# Editing an antibody against a DUF5655 domain protein

A glutamate on one of the target's helices sits at the centre of this site, where the starting antibody meets it with a salt bridge and hydrogen bonds to both side chain and backbone. The target is a DUF5655 domain-containing protein from an unclassified Acutalibacter, and the binder is an antibody Fv.

Target: MDSSNAIDENILLFFNKRPGALPIYERLLKMLTEQAGPFEVQVKATQISFFRRRMFACVSFNRVRPGIKGDFLTVTFGLGQRLSSPRLTATEPYSGRWTHHAVITGPGGIDGELLDWLVQAVEFAEGKR

Starting design: VH: QVQLKQSDAELVKPGASVKISCKASGYDFSRYLIHWVKQKPEQGLDWIGYIVLFLRLIKYNEKFKDKVTLTADKSSSTASMHLNSLTSEDSAVYFCKRRHRGTEYWGQGTTLTVSS VL: DILMTQSHKFMSTSVGDRVSITCKASQDIGNYYAWYQQKPGRSPKVLIYSLNPRNTGVPDRFTGSGSGTDFTLTISNVQSEDLTDYFCQQDFDDPLTFGVGTKLELK

Folding the sequences together gives this model.
Amino acid sequence: MDSSNAIDENILLFFNKRPGALPIYERLLKMLTEQAGPFEVQVKATQISFFRRRMFACVSFNRVRPGIKGDFLTVTFGLGQRLSSPRLTATEPYSGRWTHHAVITGPGGIDGELLDWLVQAVEFAEGKR
Amino acid sequence: QVQLKQSDAELVKPGASVKISCKASGYDFSRYLIHWVKQKPEQGLDWIGYIVLFLRLIKYNEKFKDKVTLTADKSSSTASMHLNSLTSEDSAVYFCKRRHRGTEYWGQGTTLTVSS
Amino acid sequence: DILMTQSHKFMSTSVGDRVSITCKASQDIGNYYAWYQQKPGRSPKVLIYSLNPRNTGVPDRFTGSGSGTDFTLTISNVQSEDLTDYFCQQDFDDPLTFGVGTKLELK
């Protein structure tokens, strides 16, 4: 890997129509790497997925609630229990698996609470069979 | 066992360029952020920027963006900072550092002196 | 840029005392702060990182407090090796910024 001058072109293309969300993503990468250690990133058409041994989270522009205005990034992660927070929309696609969505509208939303949840998501994904 | 070893002190003339290196050992260097920091005597620290090779992410403090280029080489486990068009204002001690959670590892510092 | 202000460049104390070093941010930075110690000729050493309380190698006599704009590093039972420089830092927004430092001296 050579970092000679640029952010990954696939990342720039993903944010092409929503460039105001890129600062949110960059702070998420910085903070999550420092808090949880290294992880792998896979850019797909509609999401960027985060992996250790398994996928533990992803980001997207999915509008999981009405009334989202301006630049945003939706952070999605899975846990074995439902978290109760006004910041989260949660569903249970399978028994004992809760998918959570947090809509982040600025880099300041990458905070200690979100980072603690994402650390839990890493631990949950690594503990699955 | 994590160590960051920086290149030796440099004495250079105004207008020249210099490369300050930071060699990592004891971990997979390419997967963690390396921050660079400038310190002039009896002054606070100035954050220059960071690089993380695996994520292809480089961020610069705006005031250094035209002065500094950050690079990293996985095969030698070395992060480097290239400073161009040197002036006396660039005379300082430069540090590299890595953070993981509450733990930080710092290089020993590299003193740069631009013709006093 | 977020300005981190340490109002006292120098503070005098005695071994065994309790001293508090203060830092003020130019805007609300939540709980995104750190405190560093630096001895002459040495690299900085992190004492407190608010998101991950120190785990090892930092004596219990160092504590950090505050949120928003006002932050304090408290040293209880000051030791002779503590008579050196201390810097605050914000990790809320780029560029990351530091206070200019407070030198703790023997009274």
């Amino acid at each position: 890997m050579d970092s000679s001058n640029a952010i990954d072109e696939n990342i720039l293309l993903f944010f092409n129509k929503r460039p105001g969300a890129l600062p949110i993503y960059e702070r998420l990468l910085k903070m999550l790497t420092e808090q949880a250690g290294p992880f792998e990133v896979q850019v797909k058409a509609t999401q960027i997925s985060f992996f250790r041994r398994r996928m533990f989270a992803c980001v997207s522009f999915n509008r999981v609630r009405p009334g989202i205005k301006g630049d945003f990034l939706t952070v999605t992660f899975g846990l074995g229990q439902r978290l109760s927070s006004p910041r989260l929309t949660a569903t249970e696609p399978y028994s004992g698996r809760w998918t959570h969505h947090a809509v982040i509208t600025g880099p300041g939303g990458i905070d200690g609470e979100l980072l603690d949840w994402l650390v839990q998501a890493v631990e949950f994904a690594e503990g699955k069979r | 066992q994590v160590q960051l070893k920086q290149s030796d002190a440099e004495l250079v003339k105004p207008g020249a360029s210099v490369k300050i290196s930071c060699k990592a050992s004891g971990y997979d260097f390419s997967r963690y952020l390396i921050h660079w920091v400038k310190q002039k005597p009896e002054q606070g620290l100035d954050w220059i920027g960071y690089i993380v090779l695996f994520l292809r992410l480089i961020k610069y403090n705006e005031k250094f963006k035209d002065k500094v280029t950050l690079t990293a080489d996985k095969s030698s486990s070395t992060a480097s900072m290239h400073l161009n068009s040197l002036t006396s204002e660039d005379s300082a001690v430069y540090f590299c550092k890595r953070r993981h959670r509450g733990t930080e590892y710092w290089g020993q510092g590299t003193t740069l002196t631009v013709s006093s | 840029d977020i300005l981190m202000t340490q109002s006292h460049k120098f503070m005098s104390t005695s071994v065994g005392d309790r001293v508090s070093i203060t830092c003020k941010a130019s805007q609300d930075i939540g709980n995104y702060y750190a405190w560093y110690q630096q001895k002459p000729g040495r690299s900085p050493k992190v004492l407190i990182y608010s998101l991950n309380p120190r785990n090892t190698g930092v004596p219990d006599r160092f504590t950090g407090s505050g949120s928003g704009t006002d932050f304090t590093l408290t040293i209880s039972n000051v030791q002779s090796e503590d008579l050196t420089d201390y810097f605050c830092q914000q990790d809320f927004d780029d560029p990351l910024t530091f206070g200019v430092g407070t030198k703790l001296e023997l009274k």

All structures and binding changes here come from computation, and none is measured at the bench. Numbering runs sequentially along each chain, with antibody residues marked heavy or light.

The central glutamate is target Glu34. The heavy chain surrounds it and reaches on to target Pro38 and Glu40, while the light chain faces target Arg27, Met31 and Asp111. Each mutant is built on the best design so far, called the reference, and compared with it.

## Heavy p.Arg101Leu

Q: Is predicted binding tighter or looser after heavy p.Arg101Leu, in CDR-H3?

A: Much looser. Heavy Arg101 lies against target Gln35, hydrogen bonds to its backbone, and makes a backbone-to-backbone bond with target Glu34. With leucine, the complex has no reliable predicted arrangement. A shorter, nonpolar side chain probably cannot replace arginine's reach and hydrogen bond donors.

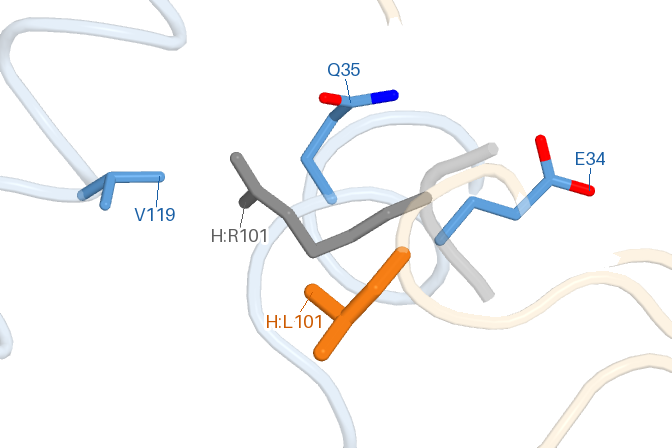
Heavy p.Arg101Leu near target Glu34, Gln35 and Val119, with the old side chain gray, the new one orange and target residues blue. These views use one predicted model apiece and draw its polar contacts as dashes; some don't hold up in repeat predictions, and the text doesn't count them.

## Heavy p.Leu53Phe and light p.Leu51Ala

Q: Would a mutant with heavy p.Leu53Phe and light p.Leu51Ala be expected to bind better or worse than the reference?

A: Far worse. Heavy Leu53, in CDR-H2, rests on target Ser3. Light Leu51, in CDR-L2, grazes target Met31, Gln35, Gly112 and Leu115. The mutant cannot be placed on the target with confidence. Phenylalanine may crowd one spot or alanine leave a gap at the other, but the pair cannot tell us which.

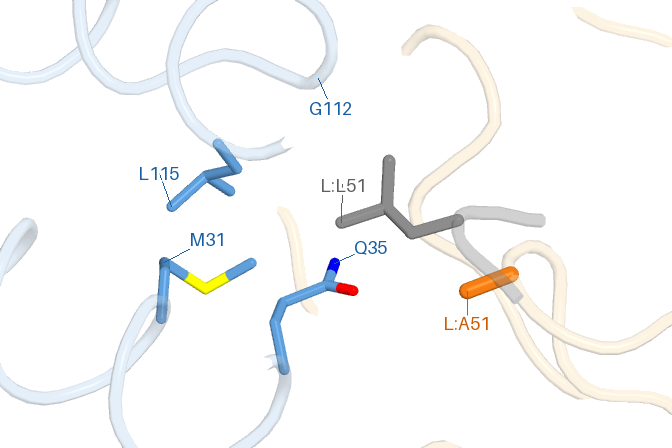
Light p.Leu51Ala near target Met31, Gln35, Gly112 and Leu115.

## Light p.Asn52Phe

Q: Is light p.Asn52Phe, in CDR-L2, a neutral change for predicted binding?

A: Yes, neutral. Light Asn52 hydrogen bonds to target Gln35, and phenylalanine leans against that same residue instead. The ring's contact may repay the lost bond, or neither may matter much. The reference keeps asparagine.

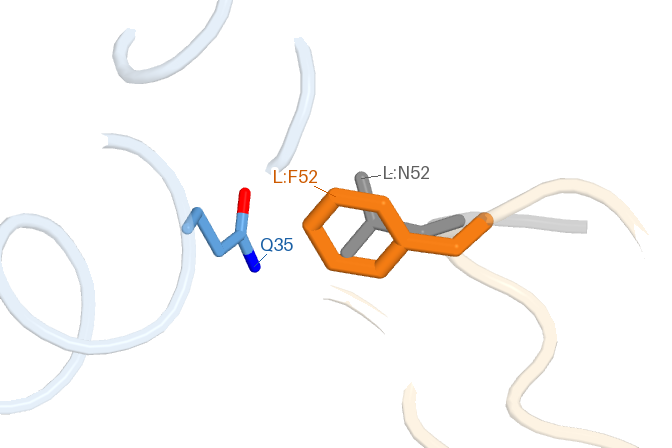
Light p.Asn52Phe beside target Gln35.

## Heavy p.Arg101Tyr

Q: Does heavy p.Arg101Tyr help, hurt or leave modelled binding alone?

A: It hurts badly. The arginine's links to target Glu34 and Gln35 give way to a complex with no dependable geometry. Tyrosine is large and can donate a hydrogen bond, yet it fails as leucine does. The position appears to need something more particular, perhaps arginine's flexible length or its charged tip.

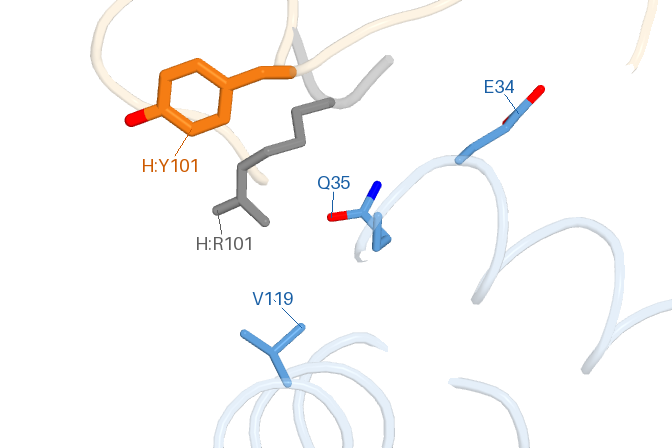
Heavy p.Arg101Tyr near target Glu34, Gln35 and Val119.

## Heavy p.Tyr32Asn

Q: Is predicted binding better after heavy p.Tyr32Asn, in CDR-H1, or not?

A: Not. It is much worse. Heavy Tyr32 sits against target Pro38, and with asparagine no trustworthy binding mode emerges. Aromatic rings make good partners for proline rings, and a small amide probably offers too little surface to stand in.

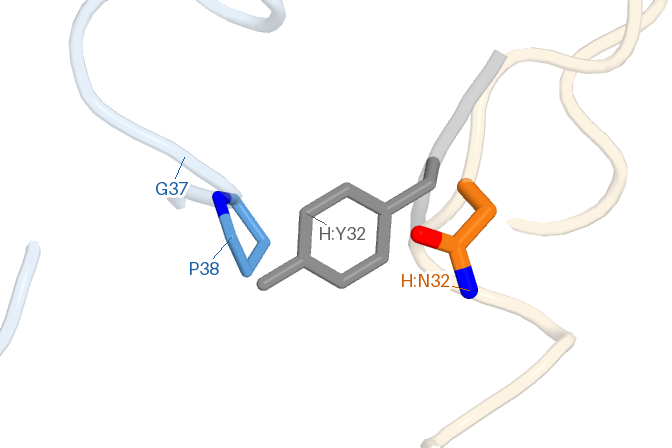
Heavy p.Tyr32Asn near target Gly37 and Pro38.

## Heavy p.Tyr32Leu and heavy p.Leu33Phe

Q: Tighter or looser predicted binding after heavy p.Tyr32Leu together with heavy p.Leu33Phe?

A: Looser, by a wide margin. In the reference, these CDR-H1 neighbours cover adjoining patches: heavy Tyr32 on target Pro38, and heavy Leu33 on target Lys30, Thr33 and Glu34. The mutant's placement is uncertain. It loses the ring beside the proline and adds bulk against the helix, and either could be responsible.

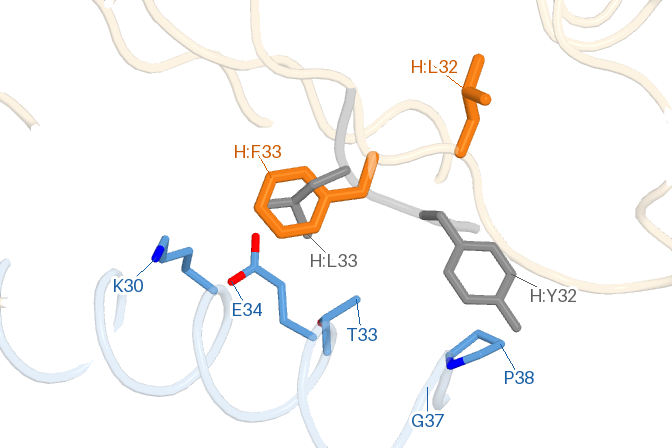
Heavy p.Tyr32Leu and heavy p.Leu33Phe near target Lys30, Thr33, Glu34, Gly37 and Pro38.

## Heavy p.Phe54Gln and light p.Asp93Ser

Q: Should a mutant carrying heavy p.Phe54Gln and light p.Asp93Ser bind better or worse, as modelled?

A: Better than the reference. Heavy Phe54, in CDR-H2, presses on target Glu40, whereas glutamine only brushes target Phe39 and Glu40. Light position 93, in CDR-L3, skims target Arg27 both before and after.

These contacts do not explain the gain. A polar amide may suit the glutamate better than a phenyl ring does, but neither edit is tested alone. Both pass into the new reference.

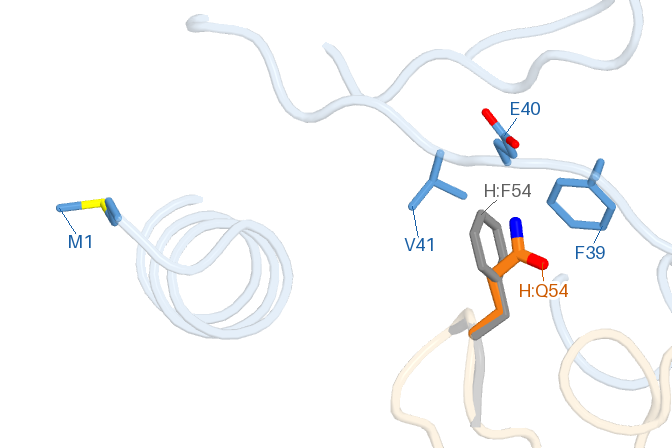
Heavy p.Phe54Gln near target Met1, Phe39, Glu40 and Val41.

## Heavy p.Tyr32Lys

Q: As far as computed binding goes, is heavy p.Tyr32Lys neutral?

A: No, it is strongly detrimental. Replacing the tyrosine that covers target Pro38 again leaves the complex unresolved. Lysine has length but no flat face. Every mutant that removes this ring fares very poorly, which suggests that the aromatic surface matters.

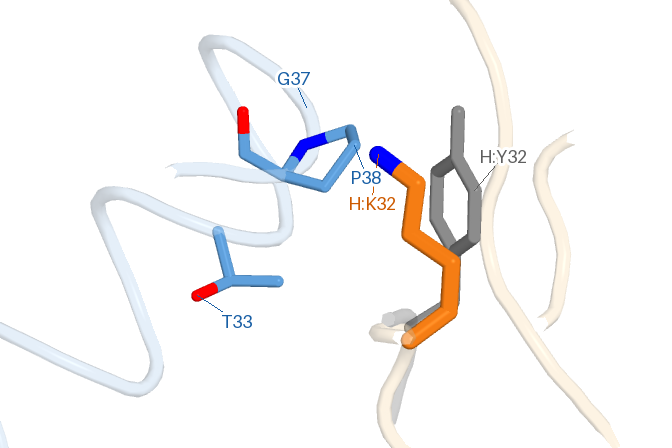
Heavy p.Tyr32Lys near target Thr33, Gly37 and Pro38.

## Light p.Leu51Asn and light p.Leu96Trp

Q: How does light p.Leu51Asn with light p.Leu96Trp rate for predicted binding: helpful, harmful or neutral?

A: Very harmful. Light Leu51 makes only glancing contact around target Met31 and Leu115, and light Leu96, in CDR-L3, just reaches target Lys30. No convincing fit is found for the mutant. Asparagine may be too polar for its surroundings, or tryptophan too large. Both mutants that alter light Leu51 do badly, but each has a second edit that could be the cause.

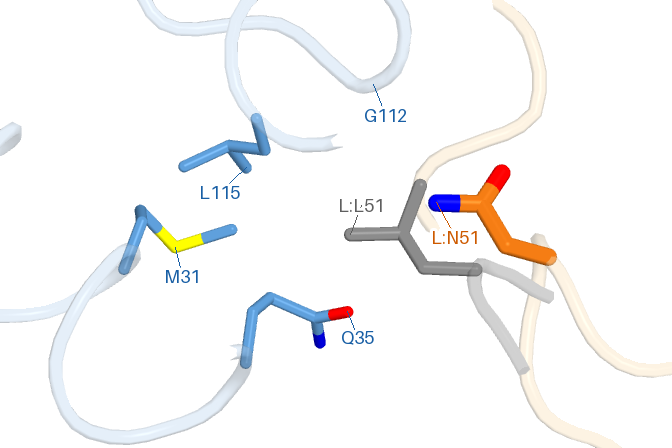
Light p.Leu51Asn near target Met31, Gln35, Gly112 and Leu115.

## Light p.Tyr32Phe

Q: Does light p.Tyr32Phe, in CDR-L1, make expected binding better, or not?

A: Better, yes. Light Tyr32 nestles against target Met31 and Asp111 and hydrogen bonds to the backbone of target Ile110, Asp111 and Gly112. Phenylalanine keeps the packing and gives up those bonds. Elsewhere, heavy Gln54 gains a hydrogen bond to the backbone of target Phe39.

Hydrogen bonds do not always pay for themselves, because burying a hydroxyl means stripping away its water. That cost may be why a nonpolar side chain does better here. The edit joins the reference.

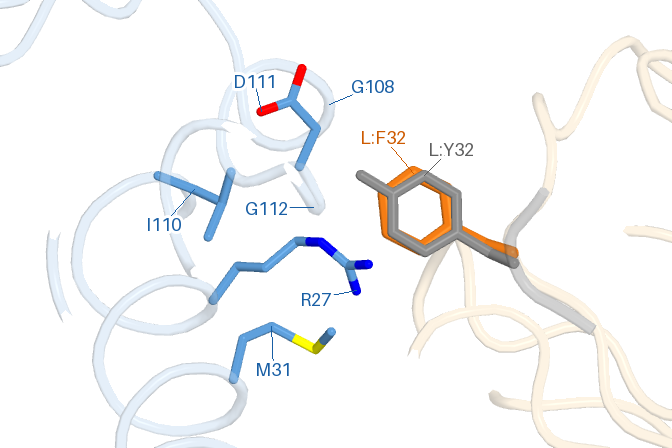
Light p.Tyr32Phe near target Arg27, Met31, Gly108, Ile110, Asp111 and Gly112.

## Heavy p.Leu55His

Q: With heavy p.Leu55His in CDR-H2, is modelled binding tighter or looser?

A: Tighter. Leucine and histidine both rest on target Leu29, so the local contact does not account for it. The visible gains lie elsewhere: heavy Arg31 recovers the salt bridge to target Glu40 seen in the starting design, heavy Gln54 hydrogen bonds to that glutamate, and heavy Lys65 pairs backbones with target Ser3. Histidine may seat the loop in a way that favors these contacts. This mutant becomes the reference.

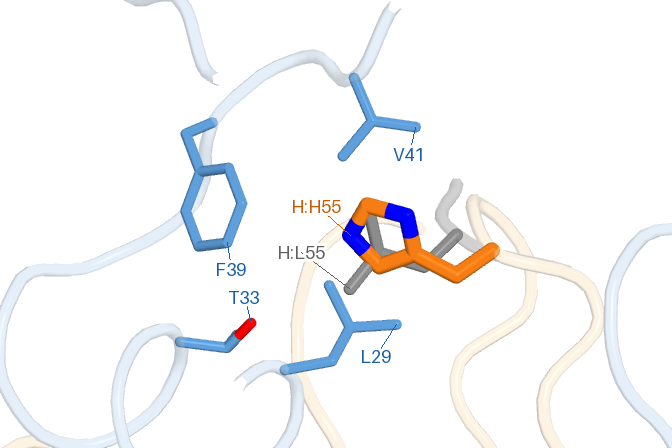
Heavy p.Leu55His near target Leu29, Thr33, Phe39 and Val41.

## Heavy p.Leu33Val and heavy p.His100Gln

Q: Would heavy p.Leu33Val plus heavy p.His100Gln be predicted to bind better or worse than the reference?

A: Much worse. In the reference, heavy Leu33 lies across target Lys30, Thr33 and Glu34, and heavy His100, in CDR-H3, hydrogen bonds to the backbone of that glutamate. Neither replacement holds a consistent contact. The antibody shifts on the target, and heavy Leu57 and Ile58 lose their hold on target Ile7 and Ala6, respectively. Valine may be too short to reach the helix, though this mutant alone cannot separate the edits.

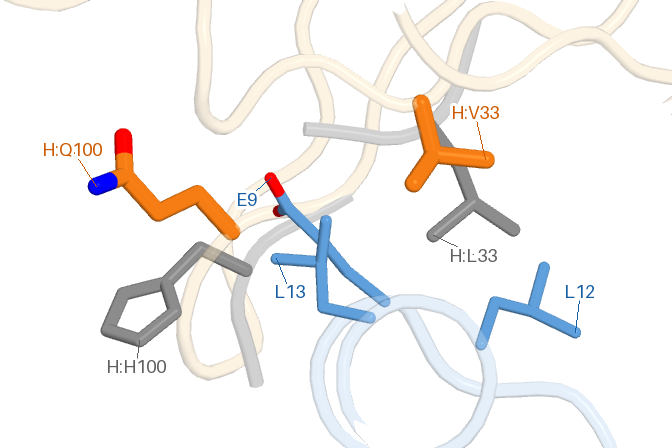
Heavy p.Leu33Val and heavy p.His100Gln, shown with target Glu9, Leu12 and Leu13.

## Light p.Phe32Leu

Q: Is light p.Phe32Leu neutral for expected binding?

A: Yes, about neutral. Light Phe32 sits firmly on target Met31 and Asp111, while leucine only grazes them, along with target Arg27 and Ile110. Light Asp91 picks up contact with target Met31, and heavy Ile58, Lys59 and Tyr60 lose some packing. Given the tyrosine result, being nonpolar seems to count for more here than being aromatic. Phenylalanine stays in the reference.

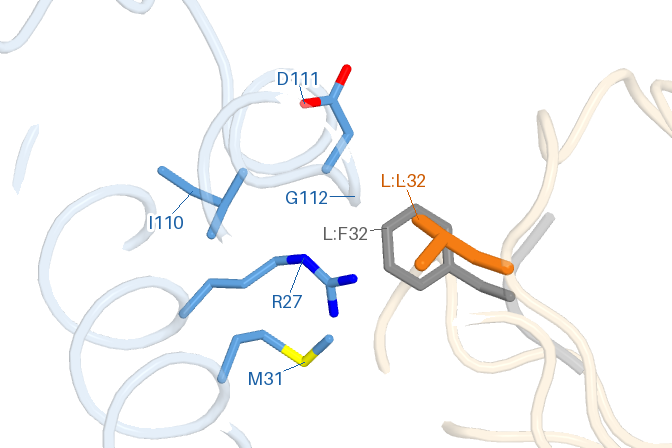
Light p.Phe32Leu near target Arg27, Met31, Ile110, Asp111 and Gly112.

## Heavy p.Arg56Lys

Q: Rate heavy p.Arg56Lys, in CDR-H2, for computed binding: helps, hurts or neutral?

A: Neutral. Heavy Arg56 forms a salt bridge with target Asp8 and a backbone-to-backbone hydrogen bond with target Ile7. Lysine keeps the backbone bond and the positive charge, but simply lies against the aspartate. The salt bridge itself seems to add little, and the reference retains arginine.

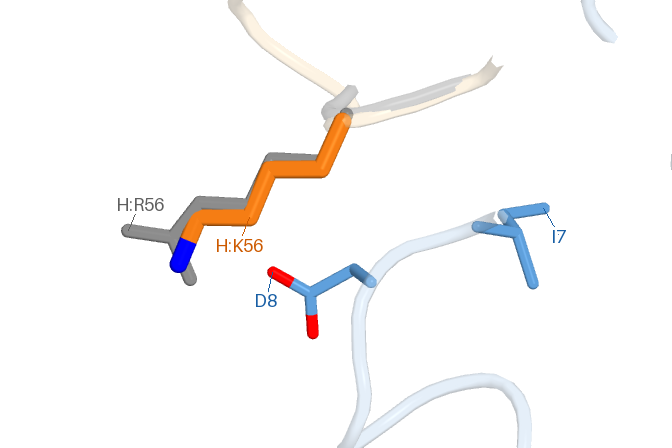
Heavy p.Arg56Lys beside target Ile7 and Asp8.

## Heavy p.His100Gln

Q: Is predicted binding better after heavy p.His100Gln alone, or not?

A: Not better; essentially unchanged. Histidine's hydrogen bond to the backbone of target Glu34 fades to a faint contact with glutamine, so that bond appears dispensable. The earlier loss with this edit therefore points to heavy p.Leu33Val, by itself or in combination. Histidine is kept.

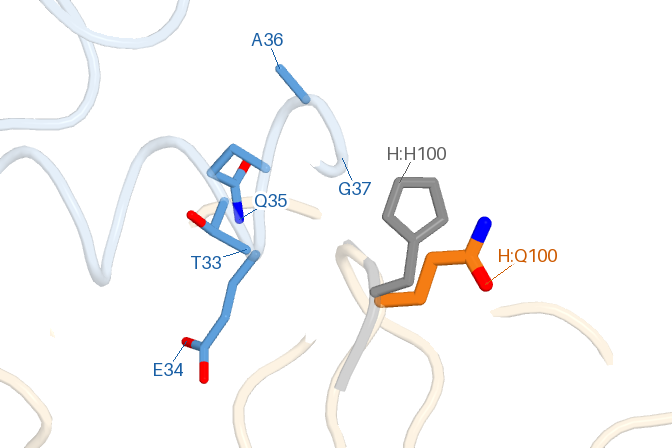
Heavy p.His100Gln near target Thr33, Glu34, Gln35, Ala36 and Gly37.

## What the target wants

The best design carries heavy p.Phe54Gln, heavy p.Leu55His, light p.Tyr32Phe and light p.Asp93Ser. It is predicted to bind far better than the start, with a confidently modelled interface.

Final design: VH: QVQLKQSDAELVKPGASVKISCKASGYDFSRYLIHWVKQKPEQGLDWIGYIVLQHRLIKYNEKFKDKVTLTADKSSSTASMHLNSLTSEDSAVYFCKRRHRGTEYWGQGTTLTVSS VL: DILMTQSHKFMSTSVGDRVSITCKASQDIGNFYAWYQQKPGRSPKVLIYSLNPRNTGVPDRFTGSGSGTDFTLTISNVQSEDLTDYFCQQDFSDPLTFGVGTKLELK

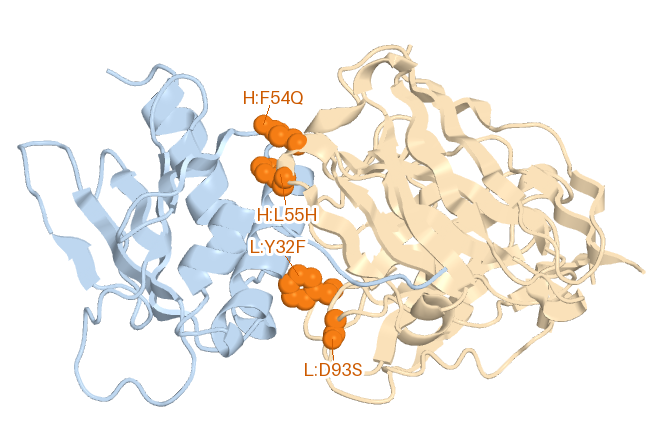
The final complex, with the target pale blue, the binder pale orange and side chains that differ from the start as orange spheres.

The predictions favor preserving the grip on the target from Lys30 to Pro38: arginine at heavy 101 against Glu34 and Gln35, tyrosine at heavy 32 on Pro38, and probably leucine at heavy 33 across the helix. Heavy His35 and Arg99 also engage target Glu34, and heavy framework residues meet the target's N-terminus, though no mutant tests these.

They also favor a nonpolar side chain at light 32 beside target Met31, and histidine over leucine at heavy 55. Glutamine at heavy 54 suits target Glu40 in the final model, although its benefit is never separated from that of serine at light 93. Light 52, heavy 56 and heavy 100 each tolerate the substitution tried.

The changes to avoid, by these predictions, are leucine or tyrosine at heavy 101, loss of the ring at heavy 32, and a return to tyrosine at light 32. Resizing heavy Leu33 or replacing light Leu51 also looks risky, as do bulkier residues at heavy 53 and light 96, though that evidence comes only from paired edits.